Engineer: How does a nanobody grip a site made mostly of strands, where hydrophobic side chains lie among polar and charged ones? The target is the CBM39 domain of beta-1,3-glucan-binding protein from Hyphantria cunea.

Target: YQVPQVTVQALKPRGFKASIPDSPSVSLFVFQGNINRAISKSDIGTISGEILKAKDGRWTFEDPNVELKVGDVVNYYVVVVSNRGGYIKDNLSFTVSALED

Starting nanobody: QGQLVESGGGLVQPGGSLRLSCADAGSNFSSYSFAWYRQAPGKERELVARIFIKGFARYADFVKGRFTISRDNAKSTLYLQMNSLKPEDTAMYYCARADYSTSSGSEYWGQGTRVTVSA

Analyst: It has to cover the hydrophobic groups without leaving buried polar ones unpaired. All structures and binding effects here are computed predictions, not measurements. Numbering is sequential along each chain, and residues are the binder's unless I assign them to the target.

Engineer: What does K54I+G105Q do?

Analyst: It is predicted to be damaging. Neither design docks convincingly, so contacts cannot say why. The start remains the baseline.

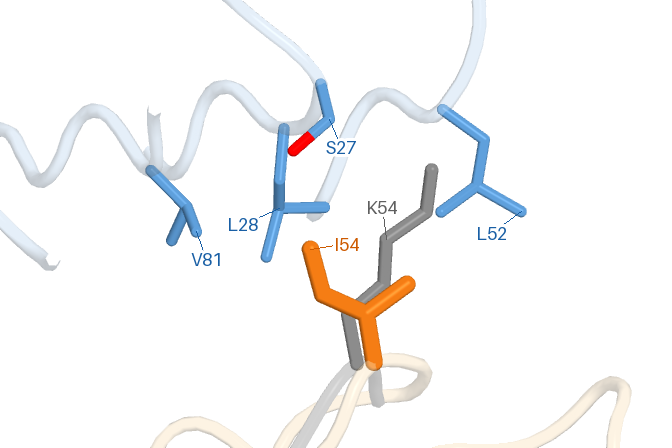
K54I near target Ser27, Leu28, Leu52 and Val81, with the old side chain gray, the new orange and the target blue. Here and below, any dashes link polar atoms that lie close in one sampled model; the text goes by what most predictions agree on, which may be fewer bonds.

Engineer: And F52Y+S103G?

Analyst: The modelled interface improves greatly, making this the baseline. A credible pose emerges, with Tyr52 against target Leu28 and Val30 and hydrogen-bonded to target Gln32. Tyrosine's ring and hydroxyl plausibly suit that mixed patch. Gly103 makes no consistent contact, but may contribute through loop shape.

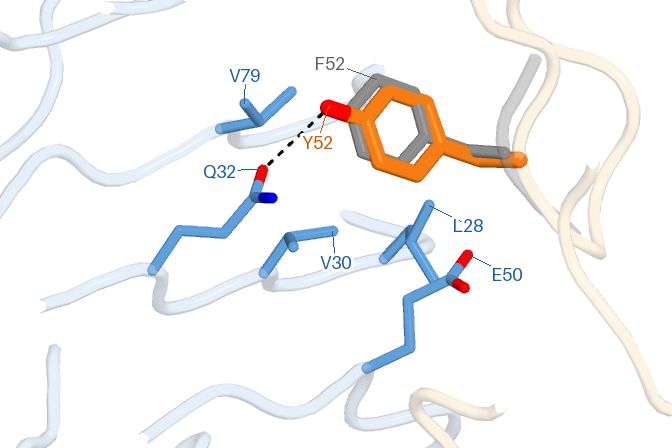
F52Y with target Leu28, Val30 and Gln32.

Engineer: What about R58I+T102G?

Analyst: It is predicted to be tolerated, with no gain, so the baseline stays. Arg58 hydrogen-bonds to target Tyr77 and the target Lys41 backbone, whereas Ile58 only grazes the surface. New packing by Lys54 and Phe56 may compensate.

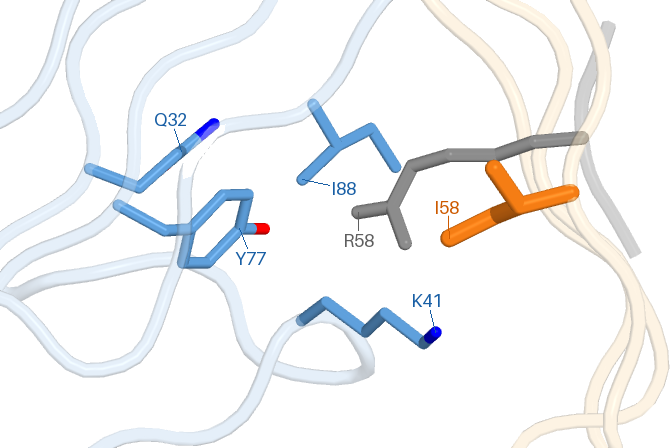
R58I with target Lys41, Tyr77 and Ile88.

Engineer: How does Y52H+R58Y+Y100L fare?

Analyst: The modelled interface deteriorates sharply. His52 bonds to target Glu50 instead of Gln32, Tyr58 replaces arginine's hydrogen bonds with packing, and Leu100 loses tyrosine's contact with target Ser48. Any of these could be responsible.

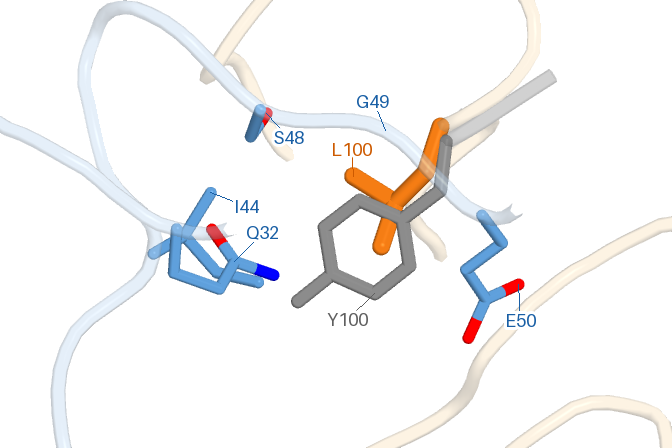
Y100L with target Ile44, Ser48, Gly49 and Glu50.

Engineer: And T102G+G105A?

Analyst: It is expected to help slightly, and both substitutions join the baseline. Gly105 only skims the target, while Ala105 rests on target Ile44, a plausible hydrophobic gain from one methyl group. Gly102 brushes target Asp63, and their effects cannot be separated.

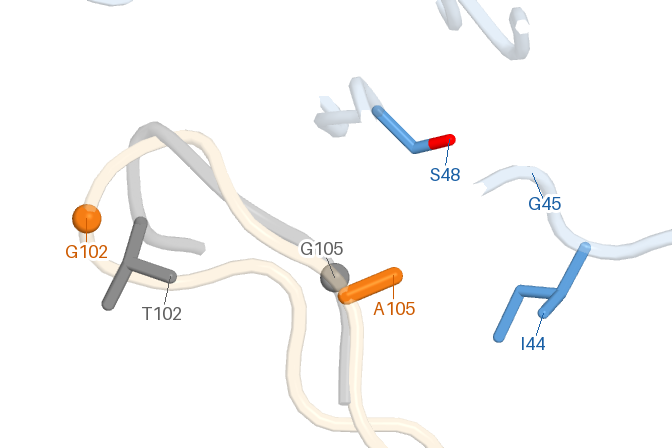
G105A+T102G with target Ile44, Gly45 and Ser48.

Engineer: What happens with Y32H+R58I+S106T?

Analyst: The modelled interface holds about level, and the baseline stands. Arg58's hydrogen bonds go, as does Tyr52's, perhaps offset by Arg50 reaching the target's Ser42 backbone and Ile44. Positions 32 and 106 have no lasting contact either way.

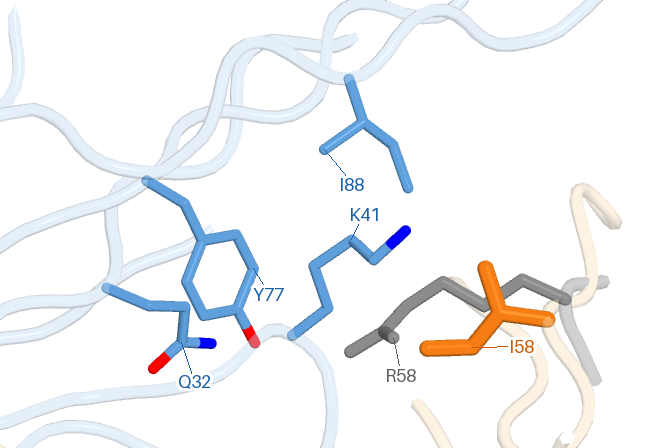
R58I beside target Lys41, Tyr77 and Ile88.

Engineer: And K54Y+F56T+Y100R?

Analyst: It is predicted to be severely damaging, and no reliable pose remains. In the baseline, Lys54 meets target Leu28, Phe56 covers target Val79, Val81 and Gly86, and Tyr100 lies along target Ser48 to Glu50. Removing both rings probably costs much of that fit, though K54Y may contribute.

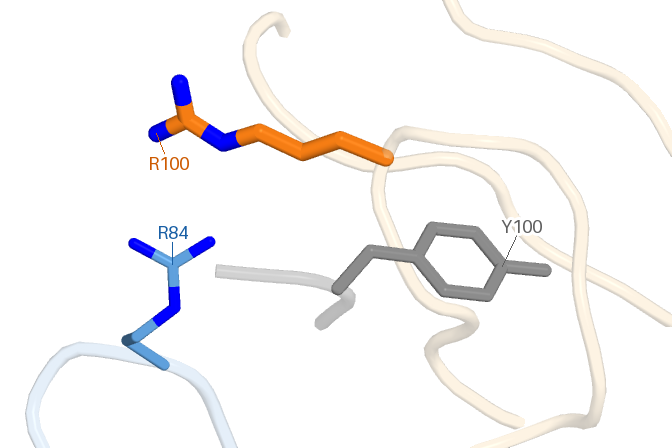
Y100R near target Arg84, with the old binder laid onto the new pose.

Engineer: What does R58I+G103S+S104G give?

Analyst: It is expected to hurt. Arg58's hydrogen bonds disappear again, and Ser103 lacks the backbone bond that Gly103 now makes with target Ser48. Glycine may permit a loop shape that serine disfavors.

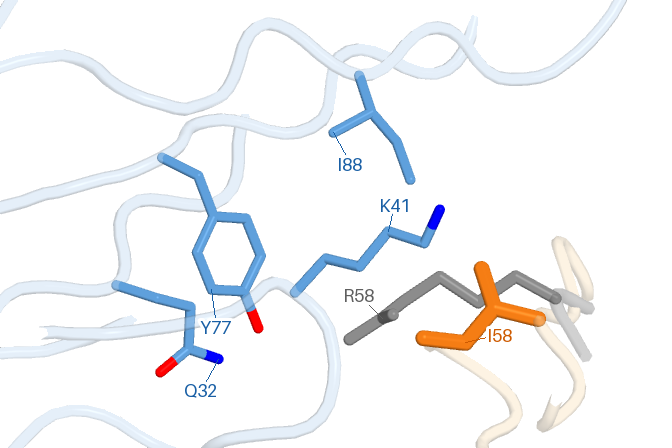
R58I with target Gln32, Lys41, Tyr77 and Ile88.

Engineer: How about K54A+Y100N?

Analyst: The modelled interface deteriorates greatly. Ala54 still meets target Leu28, but Asn100, despite bonding to target Ser48, loses target Gln32, Ile44 and Glu50. That suggests asparagine is too small to replace tyrosine here, although the round does not isolate it.

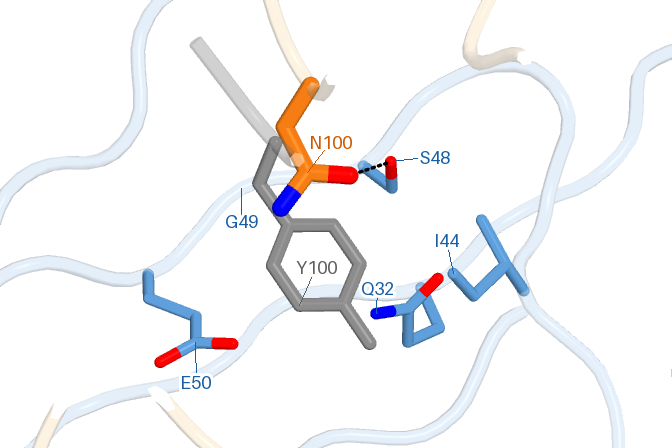
Y100N with target Gln32, Ile44, Ser48 and Glu50.

Engineer: And R58I+A98I+S106T?

Analyst: It is predicted to be advantageous and becomes the baseline. Ile98 sits against target Ile44, which Ala98 hardly reaches. Ile58 leans on target Lys41, while Arg50 takes over the bonds to target Tyr77 and the target Lys41 backbone. R58I+S106T brings no gain alongside Y32H, so the larger hydrophobic side chain at 98 is the likeliest contributor.

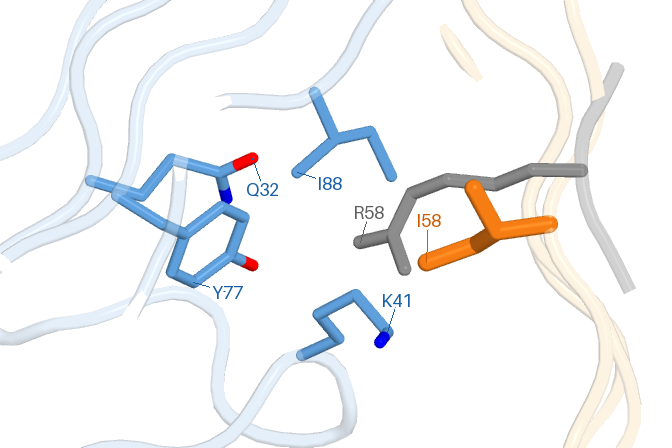
R58I near target Lys41, Tyr77 and Ile88.

Engineer: What about N28T+E107Q?

Analyst: It is predicted to be tolerated, without displacing the baseline. Position 28 stays out of the interface, and Gln107 meets target Ile44 as glutamate does, so that contact seems not to need a charge.

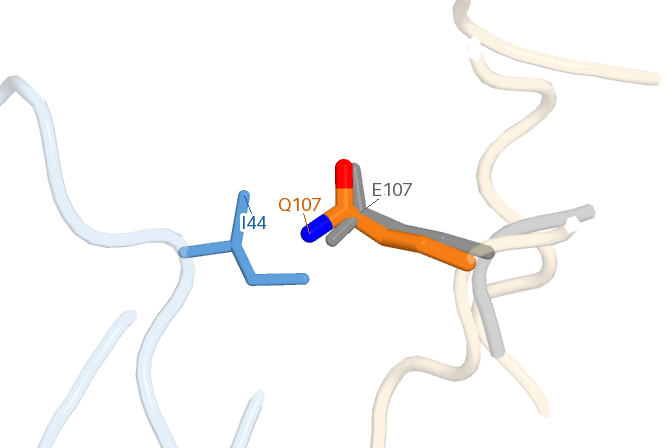
E107Q with target Ile44.

Engineer: And F56E+I58Y+I98Y?

Analyst: It is expected to hurt badly. Glu56 bonds to the target Gly86 backbone but gives up target Val79 and Ile88, and a carboxylate probably suits this hydrophobic patch poorly. Both new tyrosines make contact, yet Arg50 and Tyr52 lose their hydrogen bonds, so added bulk may also disturb the fit.

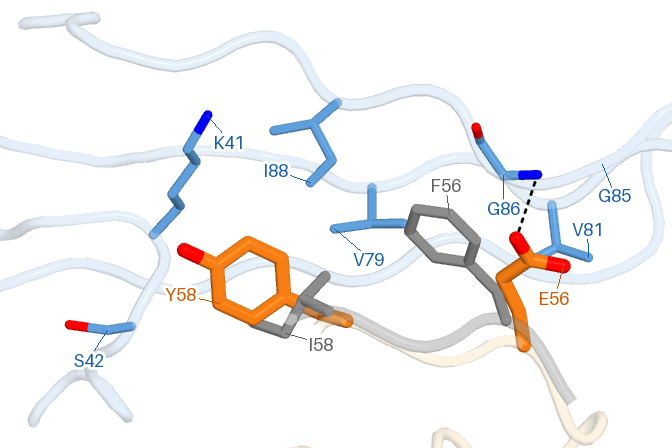
F56E+I58Y with target Lys41, Val79, Val81, Gly86 and Ile88.

Engineer: What does Y52F+I98A+G103S do?

Analyst: The modelled interface deteriorates steeply. All three restore starting residues. Phe52 cannot hydrogen-bond to target Gln32, Ala98 scarcely reaches target Ile44, and Ser103 only brushes target Asp63. Arg50 also loses its bonds, so the cost may be shared.

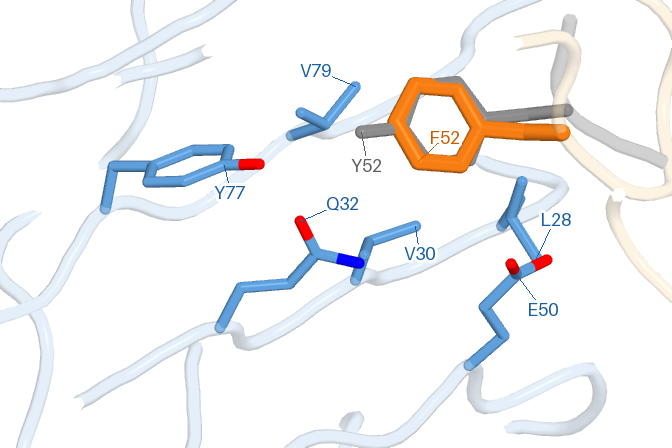
Y52F with target Val30, Gln32, Glu50 and Val79.

Engineer: And A57G+E107Q?

Analyst: It is predicted to be damaging. Gln107 keeps target Ile44, and E107Q is tolerated alongside N28T, which points toward A57G. Position 57 has no regular contact, but glycine might loosen its loop. Tyr52 loses its bond to target Gln32, and Ala105 leaves target Ile44.

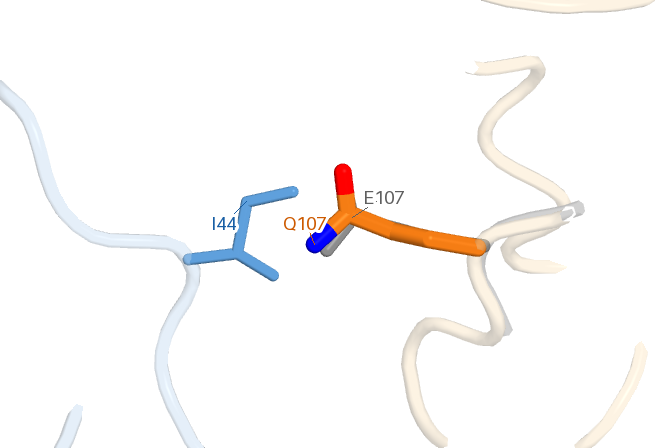
E107Q beside target Ile44.

Engineer: How does K54Y+Y100H+S104F fare?

Analyst: It is expected to hurt greatly. The substituted positions do not explain this well, since His100 keeps tyrosine's partners, Tyr54 adds target Ser27, and Phe104 remains peripheral. The hydrogen bonds of Arg50 and Tyr52 vanish, suggesting an indirect shift.

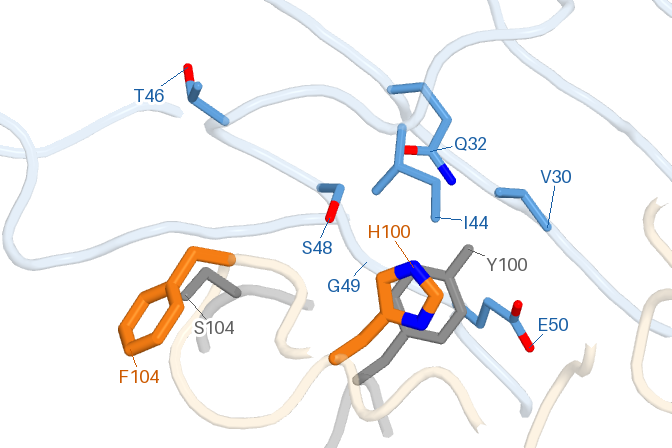
Y100H+S104F with target Gln32, Thr46, Ser48, Gly49 and Glu50.

Engineer: And Y52F+E107M?

Analyst: The modelled interface deteriorates, so the baseline stays. Phe52 retains target Val30 and Val79 but lacks the hydroxyl for target Gln32. Met107 still meets target Ile44, though Ala105 no longer does. The missing hydroxyl is a plausible cause, but is not tested alone.

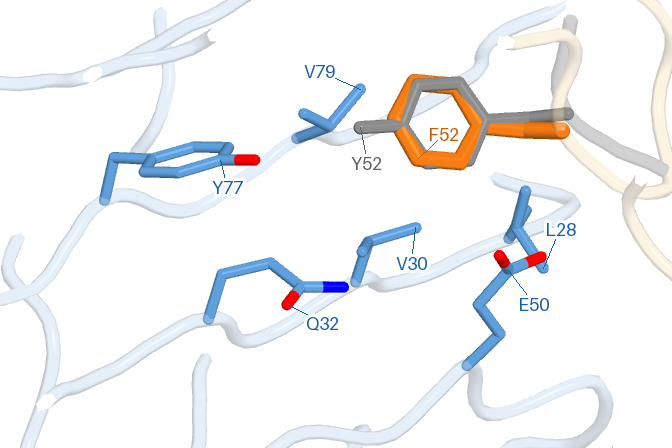
Y52F beside target Val30, Gln32 and Val79.

Engineer: Which design is best overall?

Analyst: The one carrying F52Y+R58I+A98I+T102G+S103G+G105A+S106T. It is predicted to be far better than the start, with moderate confidence in its interface.

Its sequence: QGQLVESGGGLVQPGGSLRLSCADAGSNFSSYSFAWYRQAPGKERELVARIYIKGFAIYADFVKGRFTISRDNAKSTLYLQMNSLKPEDTAMYYCARIDYSGGSATEYWGQGTRVTVSA

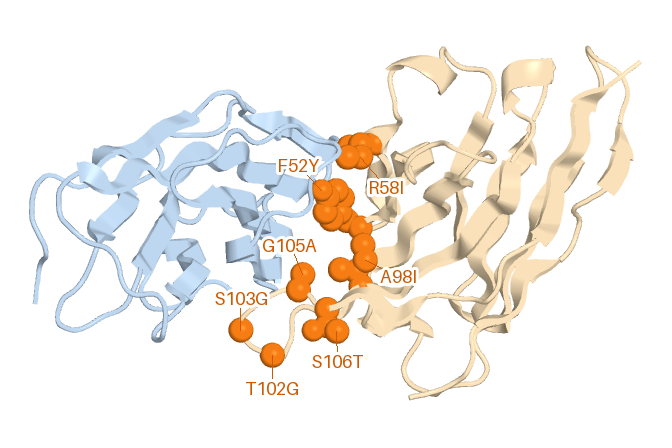
The final complex, with the target pale blue, the binder pale orange and side chains that differ from the start as orange spheres.

Engineer: So what does this target want from a binder?

Analyst: The predictions favor aromatic rings on its strands. Tyr52 covers target Val30 and Val79, Tyr100 lies along target Ser48 to Glu50, and both hydrogen-bond to target Gln32. Phe56 covers the target's hydrophobic Val79, Val81 and Ile88.

They also favor surrounding target Ile44 with aliphatic Ile98, small Ala105 and glutamate or glutamine at 107. Target Tyr77 and the target Lys41 backbone appear to want a hydrogen-bonding partner, which Arg50 supplies when paired with Ile58 in the best design. Glycine at 103 seems to suit its loop.

The predictions disfavor designs that replace Tyr52 or Tyr100, make position 56 polar, or put glycine at 57 or serine at 103. Because every round combines substitutions, each of these preferences remains an inference.